# An antibody Fv against a YgiT-type zinc finger protein

The target, a YgiT-type zinc finger protein from Moorella: MGGSQVKRYCYWCDKDVDYRTVEKVATVEIRGVRVAYPAKIALCCECGKEIYVPGFDDANIENAQRAYREKVEKGYA

The starting Fv: VH: EVQLQQSGTVLARPGASVKMSCEASGYSFRNFSIHWLKKRPGQGLEWIGTIQIAFLDTSYNQRFKGKAKLTAVTSTSTAYMELSSLTNEDSAVYYCTRGVTGPFIPEVLMYWGQGTTLTVSS VL: DIQMTQTTSSLSASLGDRVTISCRASQDISNYLTWYQQKPDGTVKLLIYYASDLKSGVPSRFSGSGSGTDYSLTISNLEQEDVANYFCQQGDEYPYTFGGGTKLEIK

Predicted structure:
Amino acid sequence: MGGSQVKRYCYWCDKDVDYRTVEKVATVEIRGVRVAYPAKIALCCECGKEIYVPGFDDANIENAQRAYREKVEKGYA
Amino acid sequence: EVQLQQSGTVLARPGASVKMSCEASGYSFRNFSIHWLKKRPGQGLEWIGTIQIAFLDTSYNQRFKGKAKLTAVTSTSTAYMELSSLTNEDSAVYYCTRGVTGPFIPEVLMYWGQGTTLTVSS
Amino acid sequence: DIQMTQTTSSLSASLGDRVTISCRASQDISNYLTWYQQKPDGTVKLLIYYASDLKSGVPSRFSGSGSGTDYSLTISNLEQEDVANYFCQQGDEYPYTFGGGTKLEIK
């Protein structure tokens, strides 16, 4: 087994941990408009809680913004 | 390490406006909300509102609509709160906080700035 | 708005004592209850989140309990460093609201 993923800080456990990835549909409200988007989330292998991984969070923000734009365009087209 | 550094003590007169800052470091500023709180002596904390940095979208406590304005500058990782039409009731310590949250977990106000003291006097 | 009530505004206790601070919500907040410590110098630290989960690095003599509308913070084996204001916060819905605080002093 050659490679391993970079550990990330879990503020629930107060240490760097291994994490697993799950994809789920999330929702967020942007300027009063509720949108659904695909979210990639990291779960701490120690405690199971969701943790911060910059690349995941950046992608999730972009997906939410895209979903917002598409919903607003359909609503005004 | 996550740090929130707030601007220094402000002495102001009634009717003026002030703008205080909260400079964030140790994390990707865009990915989290900044919340603002008010603490007057002898009273509990009041939640003023929040700004979602990624969307620059704000939510305010109804009691502070028109009083407080929340903004942010992503390039400097700094959130701001402007308080207008100051009265003695605005004299307080103001805190900025960053939550710990994700798409599927409830927010916890984990990281706090040191506070900014505002004194409004004639 | 959800009202948070801490009926005890001040406590005086001795070193080594055990104290319990109560916090009541005006409606069920589904354990989205956080306890904070504010030291005399104004600094604020999170102690307990989700009603009973101890933040890493906080001494185990601090504990949280409760559910629904009724929550408690217990401090065992009091130390001088525990002189502070303790307050609860609901995180269930905006506006976030806070208890009035309980000042703890060591006599």
């Amino acid at each position: 087994m050659g490679g391993s993923q970079v550990k990330r800080y879990c503020y629930w456990c107060d240490k760097d941990v291994d994490y697993r990835t799950v994809e789920k549909v999330a929702t967020v409200e942007i300027r009063g408009v509720r949108v659904a988007y695909p979210a990639k989330i990291a779960l701490c292998c120690e405690c199971g809680k969701e943790i911060y991984v910059p690349g995941f969070d950046d992608a999730n923000i972009e997906n939410a913004q895209r979903a917002y734009r598409e919903k607003v365009e359909k609503g005004y087209a | 390490e996550v740090q929130l550094q707030q601007s220094g003590t402000v002495l102001a007169r009634p009717g003026a406006s002030v703008k205080m800052s909260c400079e964030a470091s140790g994390y990707s500023f865009r990915n989290f909300s900044i919340h603002w709180l008010k603490k007057r002596p002898g009273q509990g904390l009041e939640w003023i509102g929040t700004i979602q940095i990624a969307f620059l979208d704000t939510s305010y406590n109804q009691r502070f609509k028109g009083k407080a304005k929340l903004t942010a500058v992503t390039s400097t990782s700094t959130a701001y709160m402007e308080l207008s039409s100051l009265t003695n009731e605005d004299s307080a310590v103001y805190y900025c906080t960053r939550g710990v949250t994700g798409p599927f977990i409830p927010e916890v106000l984990m990281y706090w700035g040191q506070g900014t003291t505002l004194t409004v006097s004639s | 708005d959800i009202q948070m009530t801490q009926t005890t505004s001040s406590l005086s206790a001795s070193l080594g004592d055990r104290v319990t601070i109560s916090c009541r919500a005006s409606q069920d907040i589904s354990n989205y209850l956080t306890w904070y410590q504010q030291k005399p110098d104004g600094t604020v630290k999170l102690l307990i989140y989700y009603a009973s989960d101890l933040k890493s690095g906080v001494p185990s003599r601090f504990s949280g309990s409760g559910s629904g509308t009724d929550y408690s913070l217990t401090i065992s084996n009091l130390e001088q460093e525990d002189v502070a204001n303790y307050f609860c916060q609901q995180g269930d819905e905006y506006p976030y609201t806070f208890g009035g605080g309980t000042k703890l002093e060591i006599k």

Binder residues are marked HC (heavy chain) or LC (light chain) and numbered sequentially along each chain. Unmarked residues belong to the target. All structures and binding outcomes here are computed predictions, not measurements.

At the start, CDR-H1 lies against Y52 and helical residues D57 and I61. CDR-H2 meets I30, R31, I61, A64 and Q65. CDR-H3 reaches from strand residues K24, V25, A26 and I41 to loop residues E50, Y11 and W12, while the LC touches W12, D14 and K49. Each variant is compared with the template, the best design so far.

## The heavy-chain loops

The first variant is HC Q52K+I105L. The glutamine only grazes E29, and the isoleucine packs against W12 and E50. With both substitutions included, the binder is predicted to outbind the template, and the pair is carried forward. HC K52 hydrogen-bonds to the E29 backbone. HC L105 keeps the old packing and adds a backbone hydrogen bond to E50, which HC F104 now packs against too. Lysine's reach and leucine's different branching could each contribute.

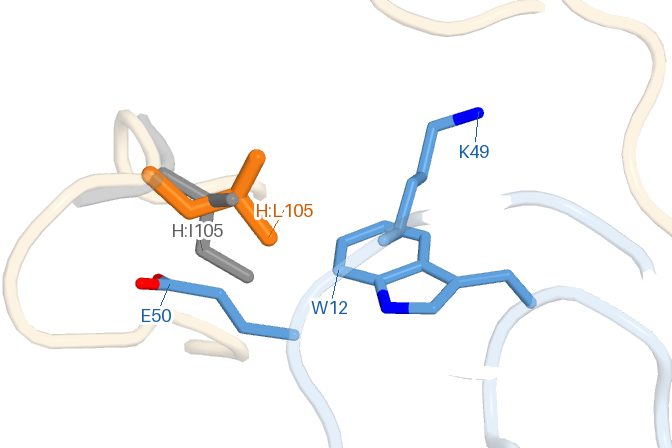
HC I105L beside target W12, K49 and E50, with the old side chain gray, the new one orange and target residues blue. The close-ups each come from a single predicted structure, whose polar contacts are dashed; a bond that most other predictions lack is treated as absent in the text.

In HC N31S+T58A+V100Q, the asparagine being replaced packs on Y52 and hydrogen-bonds to it, the valine touches Y11 and W12, and the threonine has no lasting contact. Modelled binding is judged better, so this becomes the template. HC S31 still packs on Y52, while HC A58 and HC Q100 make no stable contact. HC M110 and LC K55 now reach Y11, and HC P103 reaches A26, although contacts with V25 and K49 lapse. The gain may come from the loops resettling.

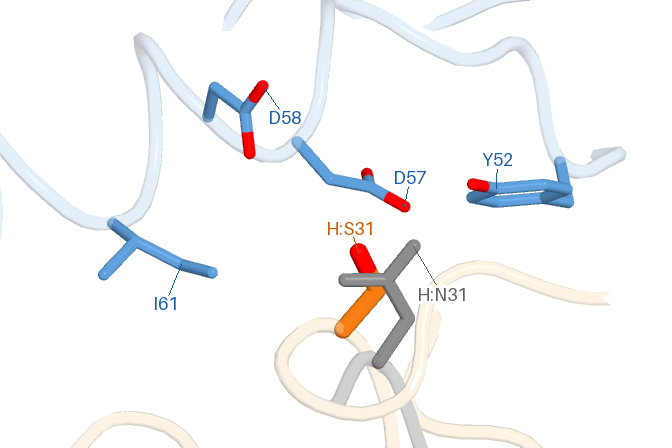
HC N31S with target Y52, D57, D58 and I61.

HC R30P+F55H+D57N alters three contacts. The arginine brushes I61 and Q65. The phenylalanine packs among I30, A64 and Q65, and its backbone bonds to R31. The aspartate lies against R31 and bonds to its backbone. Relative to the template, the predicted interaction is far weaker, and no reliable pose emerges. Possible costs include a polar ring in a largely nonpolar niche, lost negative charge beside R31, and proline's restricted backbone.

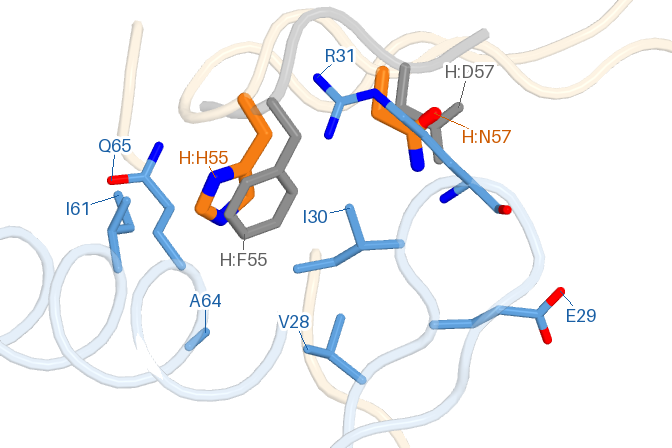
HC F55H+D57N laid onto the earlier design's pose, with target I30, R31, A64 and Q65.

HC S31I+A54Y+F55V replaces that same phenylalanine, the serine against Y52, and an alanine that packs on I61 and bonds to Q65 through its backbone. The change seems to hurt predicted binding badly, and the placement of the Fv becomes uncertain. Tyrosine may crowd the helix, while valine may be too short to span I30 and A64.

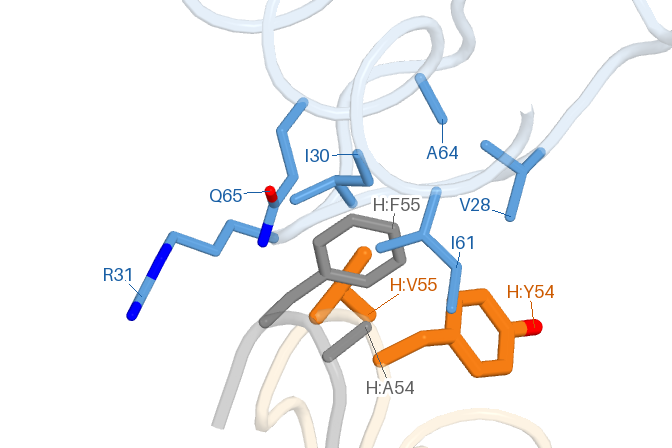
HC F55V+A54Y with target I30, R31, I61, A64 and Q65.

## CDR-H1 and the light chain

Next comes HC S28D+F32L with LC S56R. HC S28 skims Y52, and HC F32 packs against it. LC S56 now touches C13 and hydrogen-bonds to the backbones of W12 and C13. The computed effect on binding is strongly detrimental. HC D28 gains a hydrogen bond to Y52, but HC L32 loses contact, LC R56 drops the W12 bond, and HC M110 and LC K55 leave Y11. Both new charges also land near like charges, HC D28 by D58 and LC R56 by K15, so repulsion may add to the loss.

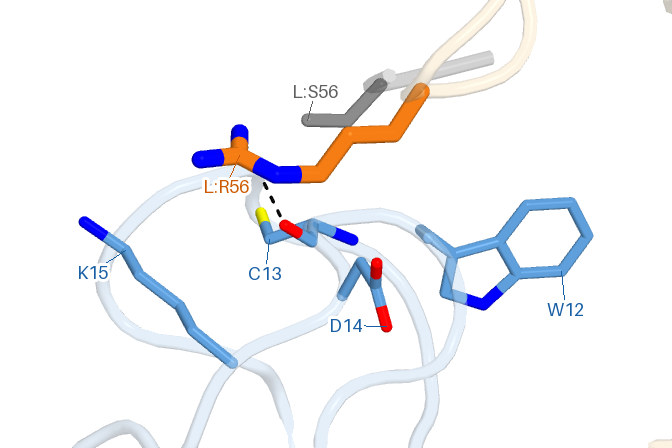
LC S56R with target W12, C13, D14 and K15.

HC S33D with LC S30G+G91S changes three residues that have no persistent target contact. With these included, the binder is expected to outbind the template, and all three are kept. The new residues make no steady contact either, so contacts cannot explain the gain. An indirect effect on loop shape is possible.

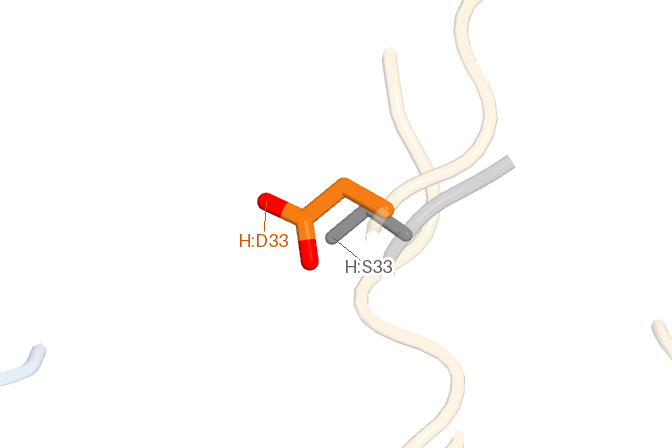
HC S33D, with no target residue near enough to be drawn.

In the new template, HC S31 hydrogen-bonds to D57, HC S31 and HC F32 both pack on Y52, and HC M110 touches Y11 and W12. The HC S31N+F32Y+M110F variant is judged worse in predicted binding. HC N31 lacks the D57 bond, HC Y32 shifts from Y52 to Y11, and HC F110 retains only W12. LC K55 loses Y11, and LC S56 loses its C13 bond. The bulkier side chains probably disturb the fit around Y11, despite some new packing nearby.

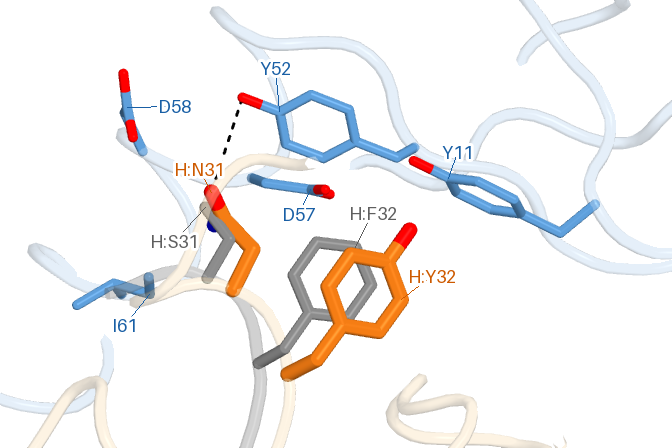
HC S31N+F32Y with target Y11, Y52 and D57.

## CDR-H3 and its surroundings

HC S31K+F32Y+F104L combines the two Y52 contacts with the CDR-H3 tip, where phenylalanine packs on K24, A26 and I41 and bonds to E50 through its backbone. The modelled interaction is much weaker than the template's, with no dependable pose. Leucine may cover the strands less well than a flat ring, though the CDR-H1 substitutions could equally be responsible.

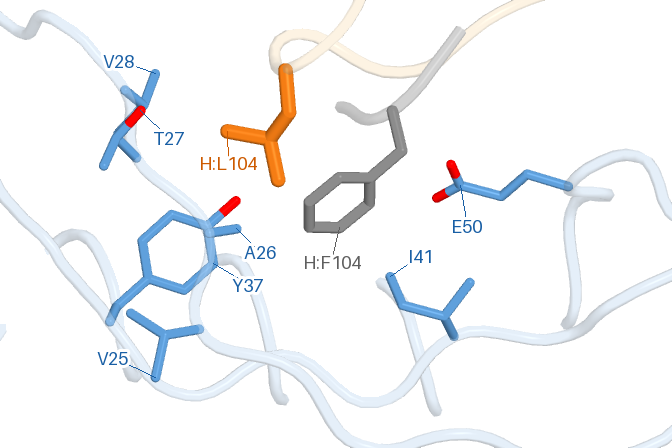
HC F104L laid onto the earlier design's pose, with target A26, I41 and E50.

HC F104W+M110F with LC S56M enlarges the tip residue, the methionine against Y11 and W12, and the serine bonded to W12 and C13. The change appears to hurt greatly in the prediction. HC W104 finds no stable contact, and its neighbors HC P103 and HC L105 lose A26 and E50, respectively. HC F110 keeps only Y11, and LC M56 touches C13 and D14 without either hydrogen bond. Tryptophan may be too large to seat the tip.

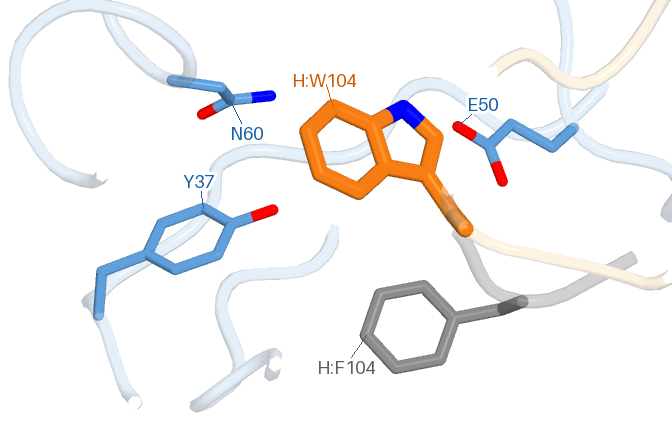
HC F104W, with the old binder laid onto the new pose, near target Y37, E50 and N60.

HC Q100V+P106K with LC S52D replaces a glutamine that just brushes W12 and two residues without steady contacts. The predicted effect is detrimental. HC V100 regains Y11 and W12, while HC K106 and LC D52 engage nothing. However, HC P103 loses A26, HC L105 loses W12, and LC K55 loses its bond to the Y11 backbone. Valine may displace its neighbors, or removing proline may loosen the loop.

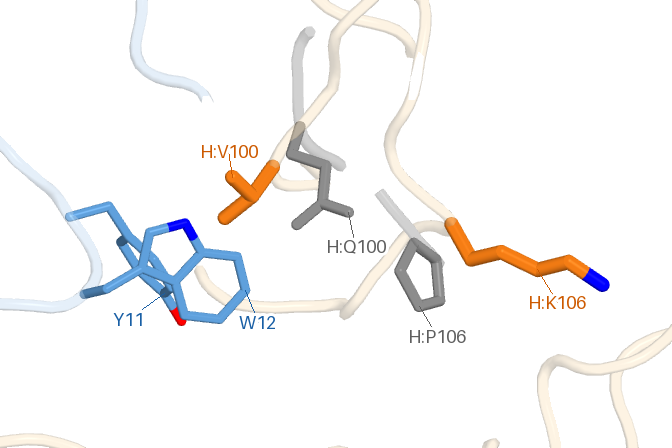
HC Q100V+P106K with target Y11 and W12.

HC I53P with LC S52D again involves residues that make no lasting contact. As long as both are included, the binder is expected to underperform the template. Neither new residue engages the target, and the only loss is HC S28 packing on Y52. The contacts explain little, although proline could distort CDR-H2.

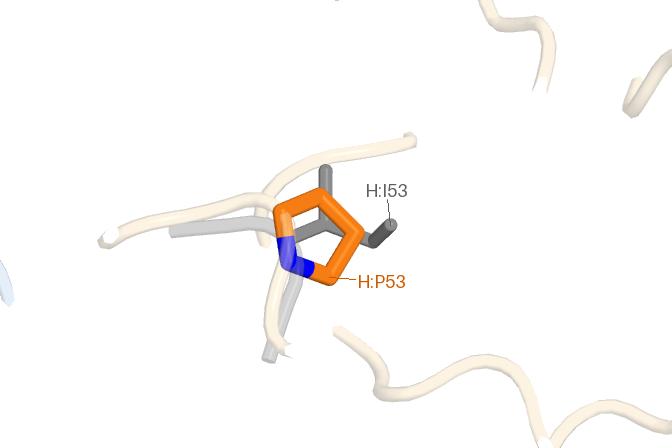
HC I53P, with no target residue within drawing range.

## CDR-H2 and the edges of the site

HC F55Y+L105I with LC S56L changes the ring among I30, A64 and Q65, the leucine against W12 and E50, and the serine bonded to W12 and C13. Predicted binding is judged far worse. HC Y55 and HC I105 preserve their predecessors' contacts. LC L56 packs on C13 and D14 but makes neither hydrogen bond, and LC K55 loses its bond to Y11. The visible damage thus points to the LC, though a cost from the tyrosine hydroxyl or isoleucine's branching cannot be excluded.

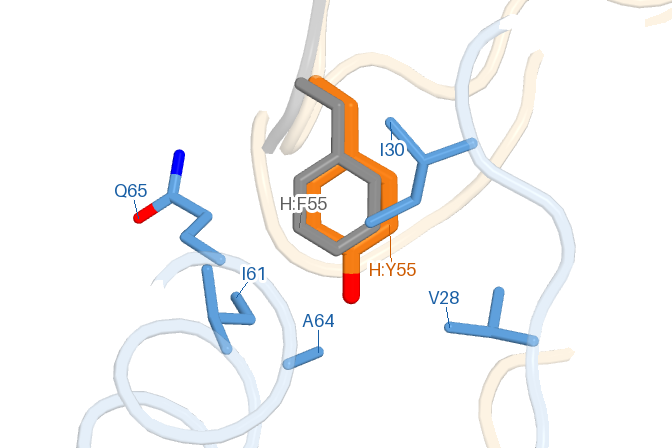
HC F55Y with target I30, I61, A64 and Q65.

HC D57W+P103H replaces the aspartate bonded to the R31 backbone and a proline packed against A26, I41 and E50. Relative to the template, the computed interaction is far weaker. HC H103 forms hydrogen bonds with Y37 and E50, but HC W57 merely packs on R31. The backbone bonds from HC F55 to R31 and from HC F104 to E50 also vanish. The larger residues seem to gain contacts at the expense of their neighbors.

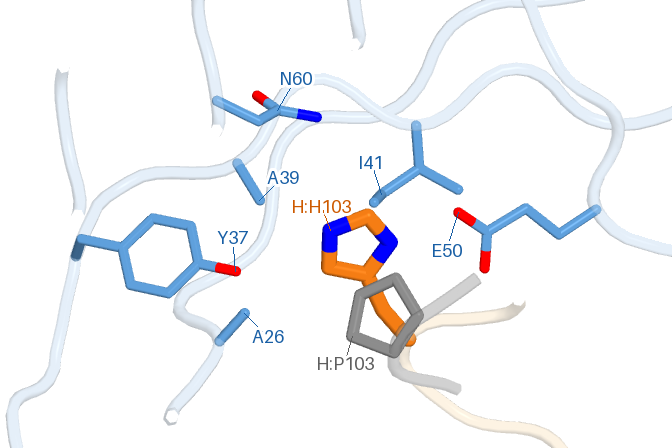
HC P103H with target A26, Y37, I41 and E50.

HC R30D+D57K reverses two charges. In this template, the arginine forms a salt bridge with D58 and packs on I61, while the aspartate sits against R31. The change seems to hurt modelled binding severely, leaving no trustworthy pose. If the old geometry held, each new residue would face a like charge, making repulsion a plausible cause.

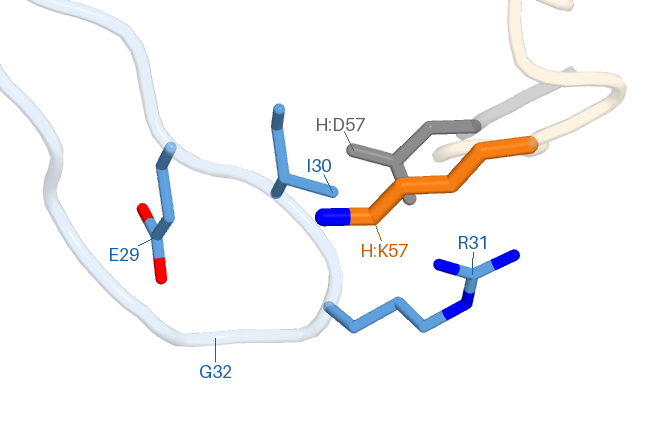
HC D57K with target E29, I30, R31 and G32.

HC R30S with LC Y49D+S56E replaces that arginine, a framework tyrosine packed on W12 and K49, and the serine beside C13. The expected effect on binding is unfavorable. LC D49 keeps W12 and gains a salt bridge to K49, but HC S30 loses the bridge to D58. LC E56 keeps the W12 backbone bond and loses the one to C13. HC L105 also leaves W12, and LC K55 loses its Y11 bond. The new ion pair apparently cannot offset these losses.

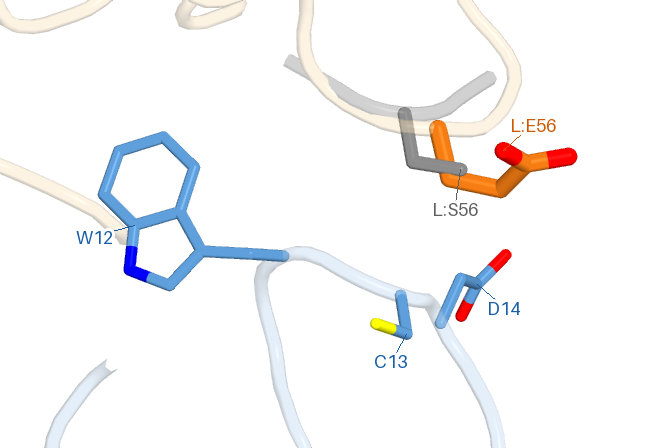
LC S56E with target W12, C13 and D14.

HC F55L+L105H replaces the phenylalanine among I30, A64 and Q65 and the leucine against W12 and E50. With both included, the binder is predicted to underperform the template. HC L55 keeps I30 and Q65 but loses A64 and the R31 bond, while HC R30 leaves I61 and HC A54 loses its Q65 bond. HC H105 and HC Q100 hydrogen-bond with E50, but the old leucine's packing is gone. Reduced nonpolar packing at both positions is a likely cost.

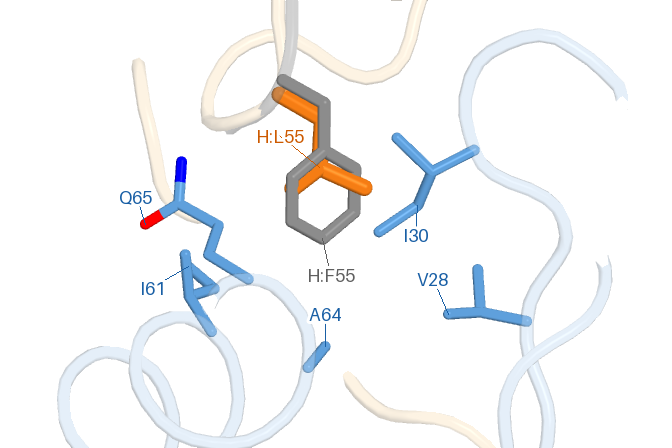
HC F55L with target I30, I61, A64 and Q65.

## The complete interface

The best design carries HC N31S+S33D+Q52K+T58A+V100Q+I105L and LC S30G+G91S. It is predicted to bind far better than the starting Fv, with moderate confidence in the modelled interface.

Its sequence: VH: EVQLQQSGTVLARPGASVKMSCEASGYSFRSFDIHWLKKRPGQGLEWIGTIKIAFLDASYNQRFKGKAKLTAVTSTSTAYMELSSLTNEDSAVYYCTRGQTGPFLPEVLMYWGQGTTLTVSS VL: DIQMTQTTSSLSASLGDRVTISCRASQDIGNYLTWYQQKPDGTVKLLIYYASDLKSGVPSRFSGSGSGTDYSLTISNLEQEDVANYFCQQSDEYPYTFGGGTKLEIK

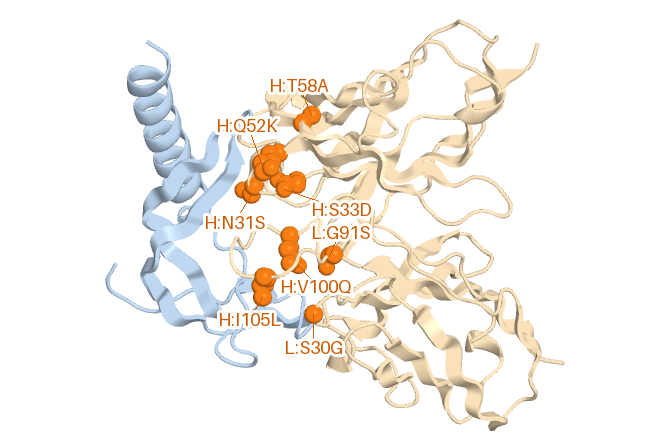
The whole final complex, with the target pale blue, the binder pale orange and side chains that differ from the start as orange spheres.

Because substitutions come in groups, preferences at single positions remain inferences. Around the helix, the predictions favor HC F55 between I30 and A64, a small HC A54 against I61, and complementary charges: HC R30 facing D58 and HC D57 facing R31. Against Y52 they favor compact, polar HC S31 beside aromatic HC F32, and against V28 the long side chain of HC K52.

On the strands, they favor HC P103 and HC F104 over A26 and I41, followed by nonpolar HC L105 between E50 and W12. At the Y11 to C13 loop, they favor flexible HC M110, aromatic LC Y49, and hydrogen bonds to the target backbone from LC K55 and small LC S56.

The predictions argue against replacing HC F55 or HC F104, enlarging LC S56, bringing like charges together, and adding contacts that dislodge existing ones.